# A nanobody at the helical face of a DsrE family protein

The target, a DsrE family protein: MEMKKTVFYIITGEMDRARMALMVARRSAEFKRFQDVKVILQGPSEKLLLDENPEIKDNIDFLIKNHNIDSACKFIAEQMNISDPIIKRGVELKPGGERLAALVNDDYVPLVF

The starting nanobody: QVQLVESGGGSVQAGGSLRLSCAASGSTSNLDDMGWYRQAPGKQRELVAAIDLGGSTNYADFVKGRFTISRDNAKNTVYLQMNSLKPEDTAVYYCKAVFVSFGPHFSEKDYWGQGTQVTVSS

Predicted starting complex, target first:
Amino acid sequence: MEMKKTVFYIITGEMDRARMALMVARRSAEFKRFQDVKVILQGPSEKLLLDENPEIKDNIDFLIKNHNIDSACKFIAEQMNISDPIIKRGVELKPGGERLAALVNDDYVPLVF
Amino acid sequence: QVQLVESGGGSVQAGGSLRLSCAASGSTSNLDDMGWYRQAPGKQRELVAAIDLGGSTNYADFVKGRFTISRDNAKNTVYLQMNSLKPEDTAVYYCKAVFVSFGPHFSEKDYWGQGTQVTVSS
Repeated sequence: MEMKKTVFYIITGEMDRARMALMVARRSAEFKRFQDVKVILQGPSEKLLLDENPEIKDNIDFLIKNHNIDSACKFIAEQMNISDPIIKRGVELKPGGERLAALVNDDYVPLVF
Repeated sequence: QVQLVESGGGSVQAGGSLRLSCAASGSTSNLDDMGWYRQAPGKQRELVAAIDLGGSTNYADFVKGRFTISRDNAKNTVYLQMNSLKPEDTAVYYCKAVFVSFGPHFSEKDYWGQGTQVTVSS
């Protein structure tokens, strides 16, 4: 039985939940619990990409280095005036709903947070 | 505070075996995942094996079949049985434990051991 591919679709405005979802995604990728792990950040959770907390930065850096972050939502990043710092972190800004559909159509199992 | 102490490293000829141990001490009730990583000179640190509280294991592709990770939760100790060792396995092996807290805020922290040298001669 082959391991599943998964996408962590993180949209919550509750930041402790967003941080926990990010940790689960990072540990899942680090410990190879799935065939592939992708993360889409949409909504208030996009601020995680700018979080100065060292443990959050470490999770983000791991996920970027290993190509686990698919995208952050472009429209919301523009509304929040954080597009430039997200791009500087090395994260692509894309329409989040379109990216979710693309991954699900490519057999990624969506986990929504 | 958590301290991790590795033991069991050393020198062995190719084809030989070693068993690494990592004992956790201190505030160990919040430890979750534990694992072994290795770093050879000039290379990046890489996962070797990981084990969760329930005993589920994952292995890097390069060591699957030769190494076995296990843990004794009563002793807060994780083990790596290393068989059929190759010169390519020569590295410093590090124990890692993940601490997870649900205090006033969710937080997590990685603890690392000091490392133990494994040398495999041909």

The site was mostly helical. On the target, M20 and M23 formed a greasy patch beside D16 and R19, followed by the basic pair R26 and R27, then E30, F31 and the loop residues K32 and R33. E55, D58, N59 and K65 lay on another helical stretch.

At the start, the binder's CDR3 set F106 against the methionines and paired E108 and D110 with the target's R27. The binder's D33, L47, A50 and N58 gathered around the target's F31. Numbering runs sequentially along each chain, without an antibody scheme.

All structures and binding outcomes here were computed, and none was measured. Each trial was made on the baseline, meaning the best design up to that point.

## The acidic end of CDR3

Trial 1 made the substitution E108K, and the binder was predicted to be looser than the baseline. The glutamate had rested on the target's M23 and formed a salt bridge with R27. With lysine, the complex could not be placed reliably. A positive charge facing an arginine was a plausible cause.

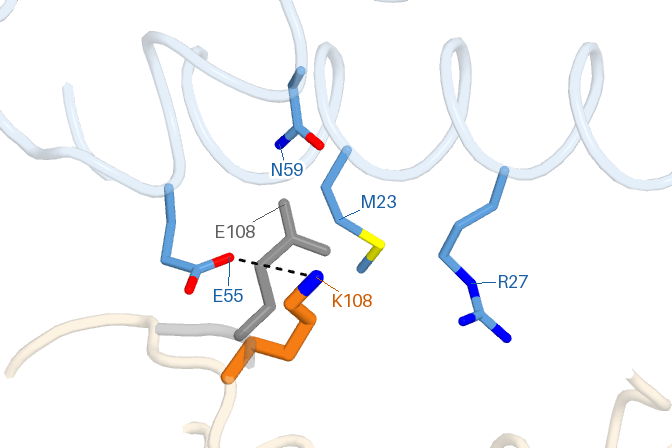
E108K near the target's M23, R27, E55 and N59, with the old side chain gray, the new one orange and target residues blue. Here and below, any dashes link polar atoms that lie close in one sampled model; only those that persist from model to model count as bonds in the text.

Trial 2 combined N58Q and D110W, which impaired predicted binding. The binder's N58 had touched the target's F31 and hydrogen-bonded to the K32 backbone, while D110 had paired with R27. No dependable arrangement emerged for the variant, and the two effects could not be separated.

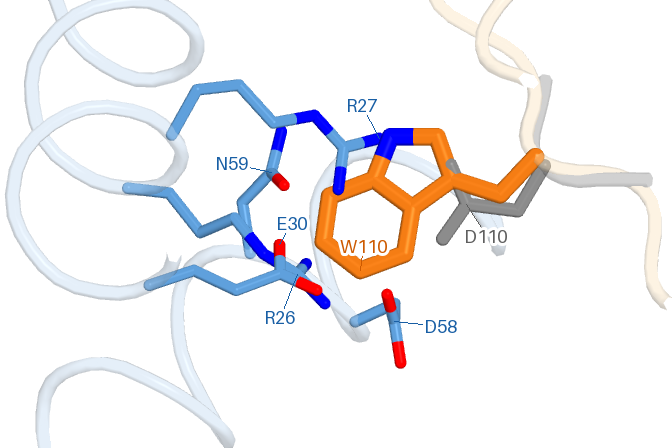
D110W near the target's R26, R27, E30, D58 and N59, with the variant laid onto the earlier pose.

In trial 3, D110N appeared to leave the modelled nanobody better at binding, and it was carried forward. Position 110 gave up its salt bridge with the target's R27 and settled against E55, making a backbone hydrogen bond. The binder's D33 switched from the target's R33 to R27, and its K109 and D61 paired with the target's E55 and K32, although K96 lost its bridge to E30. Removing a negative charge probably let this end of CDR3 approach the acidic E55.

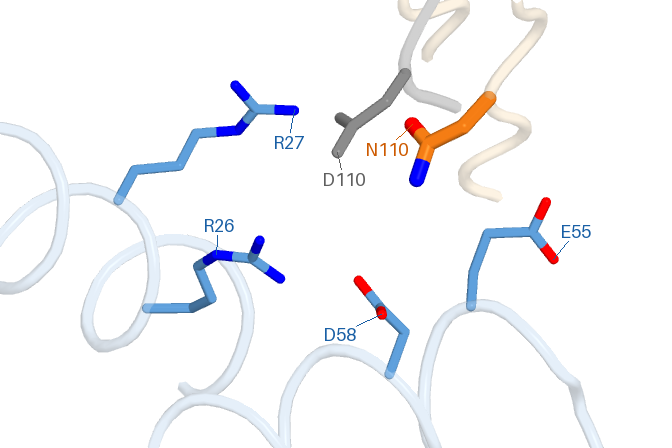
D110N near the target's R26, R27, E55 and D58.

## CDR2 and CDR3 along the helices

Trial 4 paired A50I with F106L, and the prediction was a far looser binder. The binder's A50 had sat against the target's F31. F106 had spread across D16, R19, M20 and M23, with a backbone hydrogen bond to D16. The variant had no trustworthy pose, so crowding by isoleucine and lost coverage by leucine both remained possible.

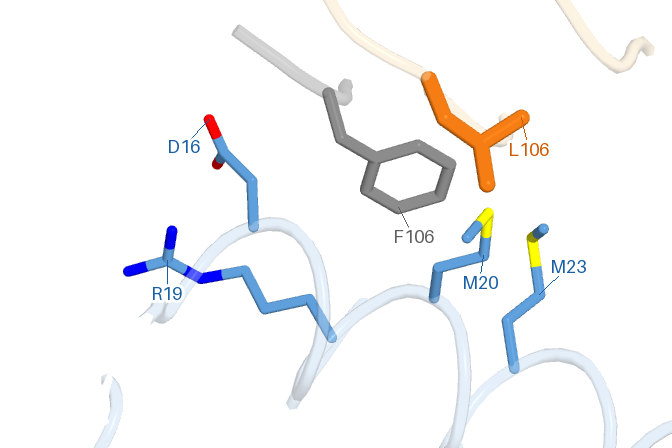
F106L near the target's D16, R19, M20 and M23.

Trial 5 tested E108Q, which improved computed binding and entered the baseline. By then, E108 no longer bridged to the target's R27, but lay on M23 and hydrogen-bonded to N59. Glutamine kept both contacts and added packing against E55, even as the binder's Y37 and Q44 lost hydrogen bonds elsewhere. The amide seemed to preserve the glutamate's reach without bringing like charge to the target's E55.

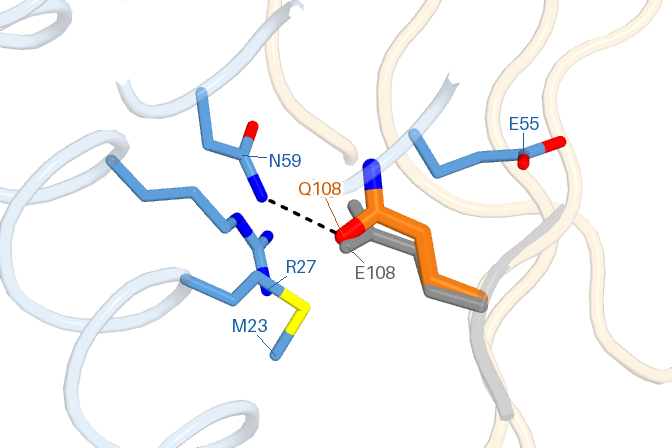
E108Q near the target's M23, R27, E55 and N59.

In trial 6, N58Y and V98E together appeared to strengthen binding in the model, and both were retained. Asparagine had touched the target's E30 and hydrogen-bonded to K32, whereas tyrosine lay against F31 and K32. Valine had by then no persistent contact, but glutamate formed salt bridges with the target's R26 and R27. An acid suited this basic pair chemically, though the trial alone could not apportion the gain.

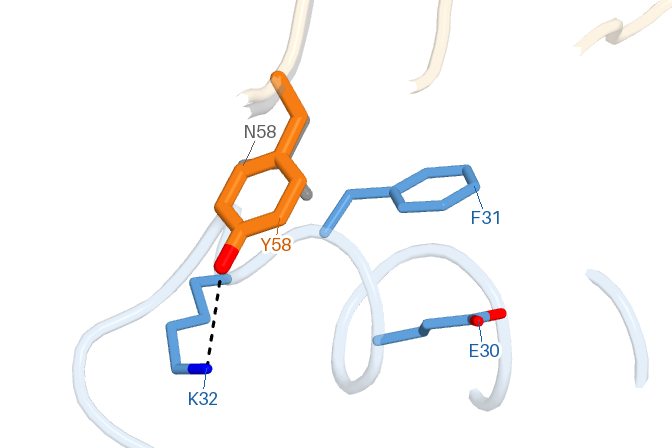
N58Y near the target's E30, F31 and K32, with the old binder laid onto the new pose.

## Facing the target's R26 and R27

Trial 7 introduced D33Q, and predicted binding was looser than the baseline. Aspartate had both packed and formed a salt bridge against the target's R27. Glutamine touched R27 and F31 without the charge pairing, and the binder's E98 lost its bridge to R26. The extra packing apparently did not repay these losses.

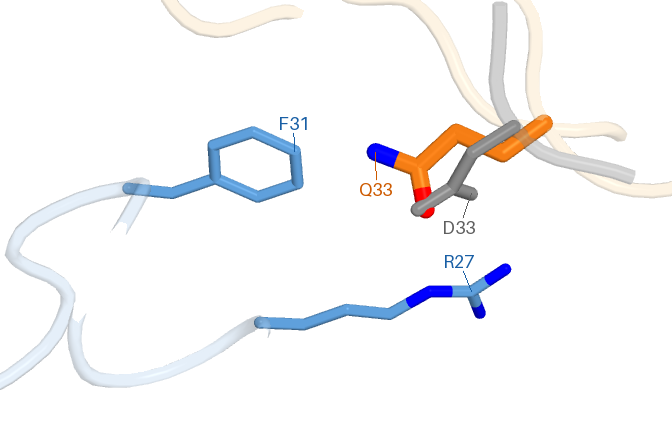
D33Q near the target's R27 and F31.

Trial 8, E98I, impaired modelled binding. Glutamate had engaged both of the target's arginines, while isoleucine only grazed R27. Like the original valine, it offered no charge, which supported a real contribution from the acid at this position.

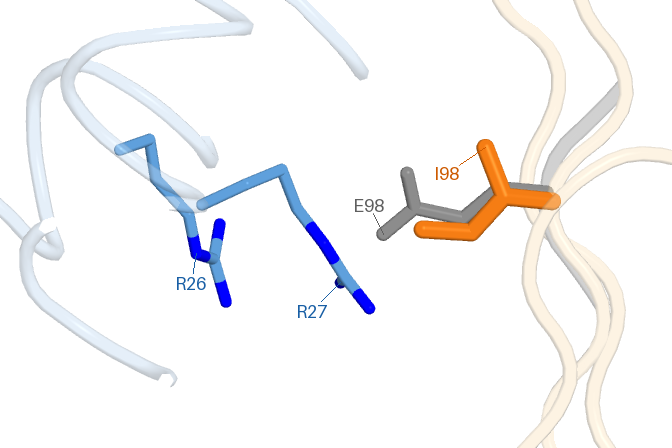
E98I near the target's R26 and R27.

## Around the target's methionines

In trial 9, F106H appeared to leave the modelled binder much worse at binding. Of the four target residues that phenylalanine had covered, histidine retained only M20, and the backbone hydrogen bond to D16 disappeared. The smaller, more polar ring was probably a poor match for the methionines.

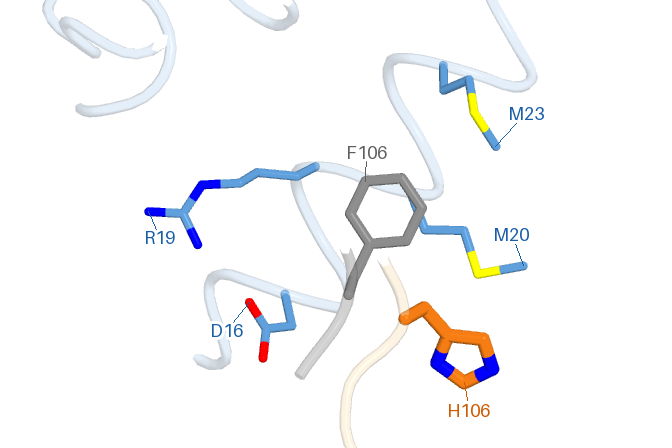
F106H near the target's D16, R19, M20 and M23.

Trial 10 made F106Y, and the binder was predicted to be far looser. Tyrosine still covered the same four target residues, but the backbone bond to D16 was lost, and the binder's V100 and Q108 came away from M23. One added hydroxyl seemed enough to disturb the seating of the loop.

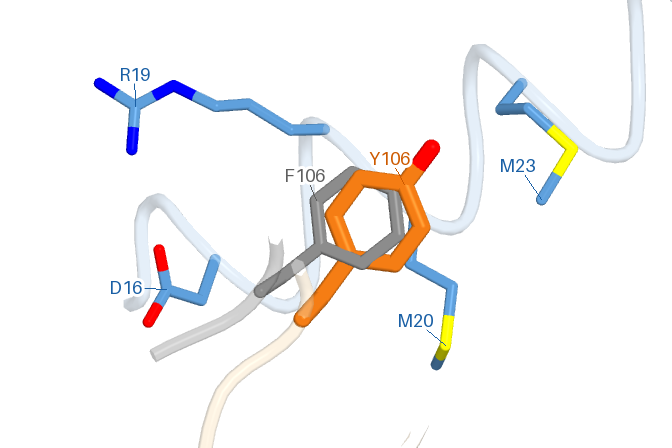
F106Y near the target's D16, R19, M20 and M23.

Trial 11 combined D33E and F106E, which weakened computed binding. E33 kept the bridge to the target's R27 and reached R26 and F31, but also approached the like-charged E30. E106 held none of phenylalanine's contacts, and the binder's H105 lost its hydrogen bond to the target's D16. The vacated patch was a likely liability, although neither substitution was tested alone. The contacts did not make clear why this pair cost less than F106Y.

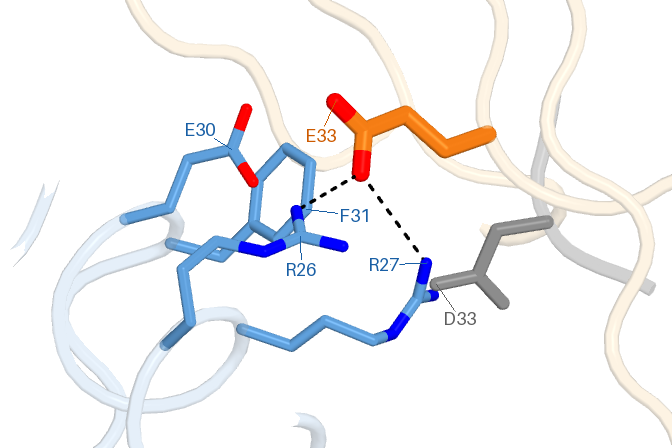
D33E near the target's R26, R27, E30 and F31.

In trial 12, Q108T appeared to make the modelled nanobody a much poorer binder. Glutamine had packed against the target's M23 and E55 and hydrogen-bonded to N59. Threonine scarcely reached the first two and lost the bond, suggesting that a polar group here needed a long enough side chain to carry it.

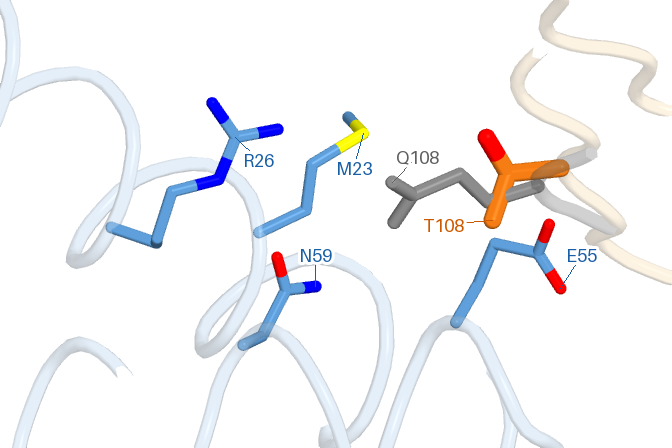
Q108T near the target's M23, R26, E55 and N59.

## CDR2 and CDR1 from the target's R27 to R33

Trial 13 tested Y58R, for which the prediction was a looser binder. Tyrosine had lain against the target's F31 and K32. Arginine kept F31 and hydrogen-bonded to its backbone but left K32, and the binder's L47 came off the target's E30. The target's nearby K32 and R33 may have made a positive charge unwelcome.

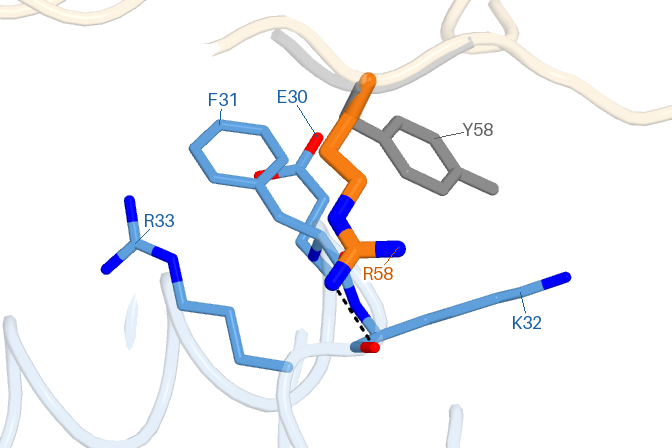
Y58R near the target's E30, F31, K32 and R33.

Trial 14 joined D32S with Y58W, greatly impairing predicted binding. The binder's D32 had formed a salt bridge with the target's R27, and serine found no lasting partner. Tryptophan stayed on the target's F31 but exchanged K32 for R33. Bridges from the binder's E98 to R26 and K109 to E55 also broke. The disturbance was widespread and could not be assigned to either substitution.

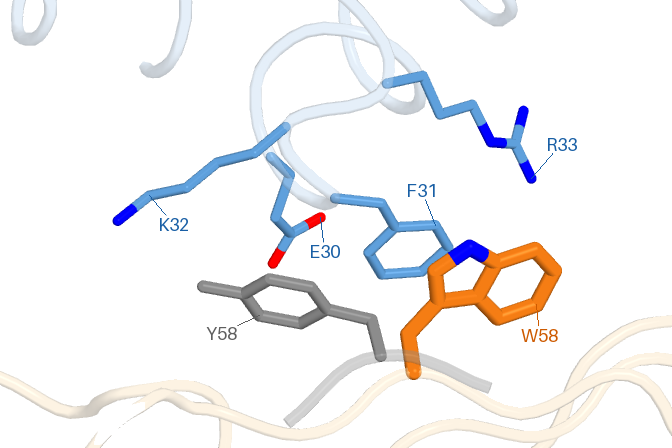
Y58W near the target's E30, F31, K32 and R33.

In trial 15, Y58I with Q108K appeared to leave the binder far weaker in the model. No convincing complex remained to show what replaced tyrosine's contacts with the target's F31 and K32, or glutamine's with M23, E55 and N59. The result echoed the earlier lysine at 108, but isoleucine may have contributed.

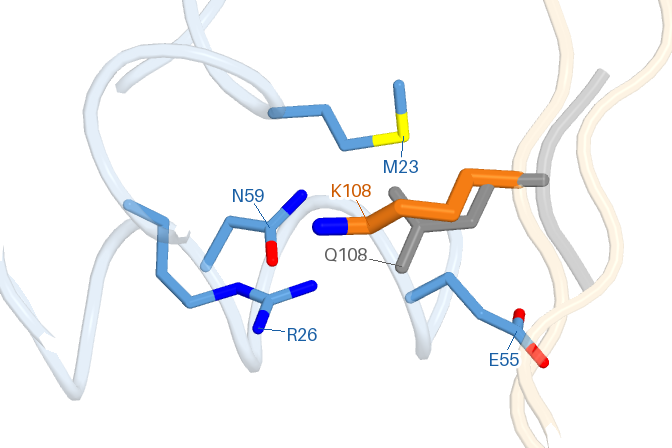
Q108K near the target's M23, R26, E55 and N59, with the variant laid onto the earlier pose.

Trial 16 restored asparagine with Y58N, and the binder was predicted to be on par with the baseline, which kept its tyrosine. In place of tyrosine's packing on the target's F31 and K32, asparagine touched E30 and F31 and hydrogen-bonded to K32 and the E30 backbone. The two sets of contacts seemed interchangeable, pointing to V98E as the main source of the gain in trial 6.

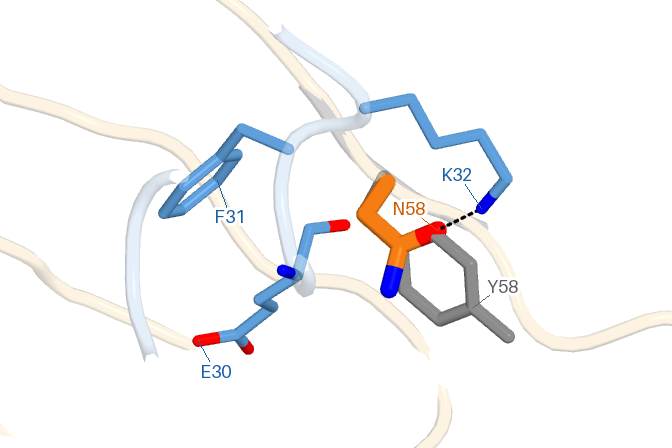
Y58N near the target's E30, F31 and K32, with the old binder laid onto the new pose.

Trial 17, D32W, severely impaired computed binding. The salt bridge with the target's R27 gave way to glancing contacts with M20, M23 and R27, and the binder's D33 stopped packing on R27. The large ring apparently found too little surface to compensate for the lost charge pair.

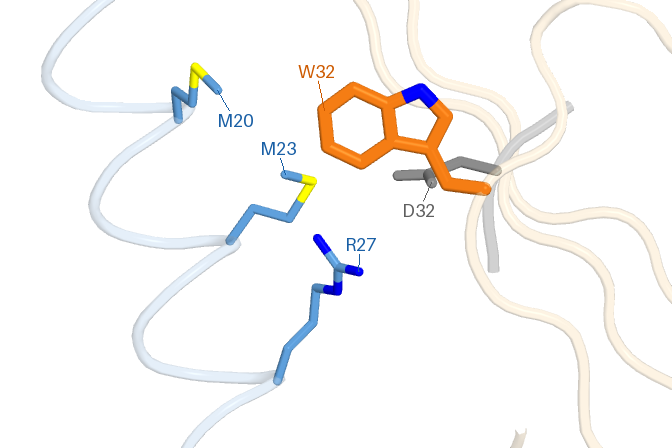
D32W near the target's M20, M23 and R27.

In trial 18, Y58Q appeared to leave the modelled binder worse at binding. Glutamine retained only the target's F31, with neither tyrosine's packing on K32 nor asparagine's hydrogen bonds. Its extra methylene may have put the amide out of register.

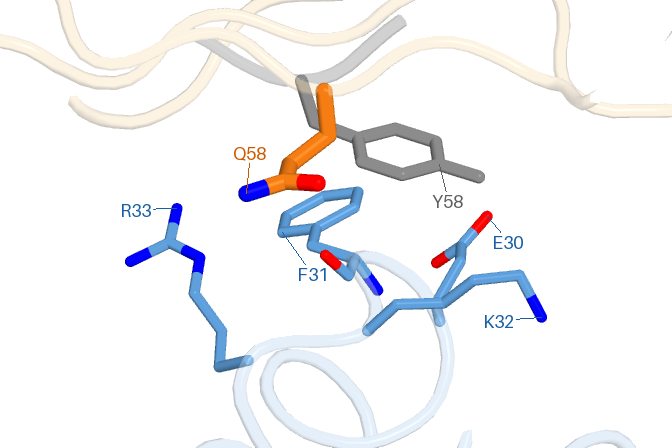
Y58Q near the target's E30, F31, K32 and R33.

## The assembled interface

The best design came from trial 6 and carried N58Y, V98E, E108Q and D110N. It was predicted to bind far better than the starting nanobody, with moderate confidence in the modelled interface.

Its sequence: QVQLVESGGGSVQAGGSLRLSCAASGSTSNLDDMGWYRQAPGKQRELVAAIDLGGSTYYADFVKGRFTISRDNAKNTVYLQMNSLKPEDTAVYYCKAEFVSFGPHFSQKNYWGQGTQVTVSS

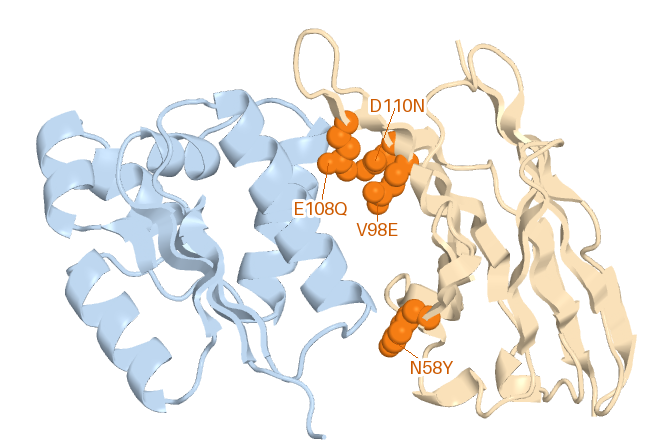
The whole final complex, with the target pale blue, the binder pale orange and side chains that differ from the start as orange spheres.

The predictions favored phenylalanine at binder position 106, covering the target's D16, R19, M20 and M23. Even tyrosine and histidine were costly there. They also favored acids facing the target's R26 and R27, with aspartates at binder positions 32 and 33 and glutamate at 98. The neutral replacements tried at these positions all lost ground.

Near the target's E55, the predictions preferred neutral amides to acids: asparagine at binder position 110, and glutamine at 108, where it also reached M23 and N59. Short threonine and positive lysine were choices to avoid at 108. At binder position 58, tyrosine and asparagine served about equally, each engaging both the target's F31 and K32, while arginine and glutamine lost K32 and were disfavored.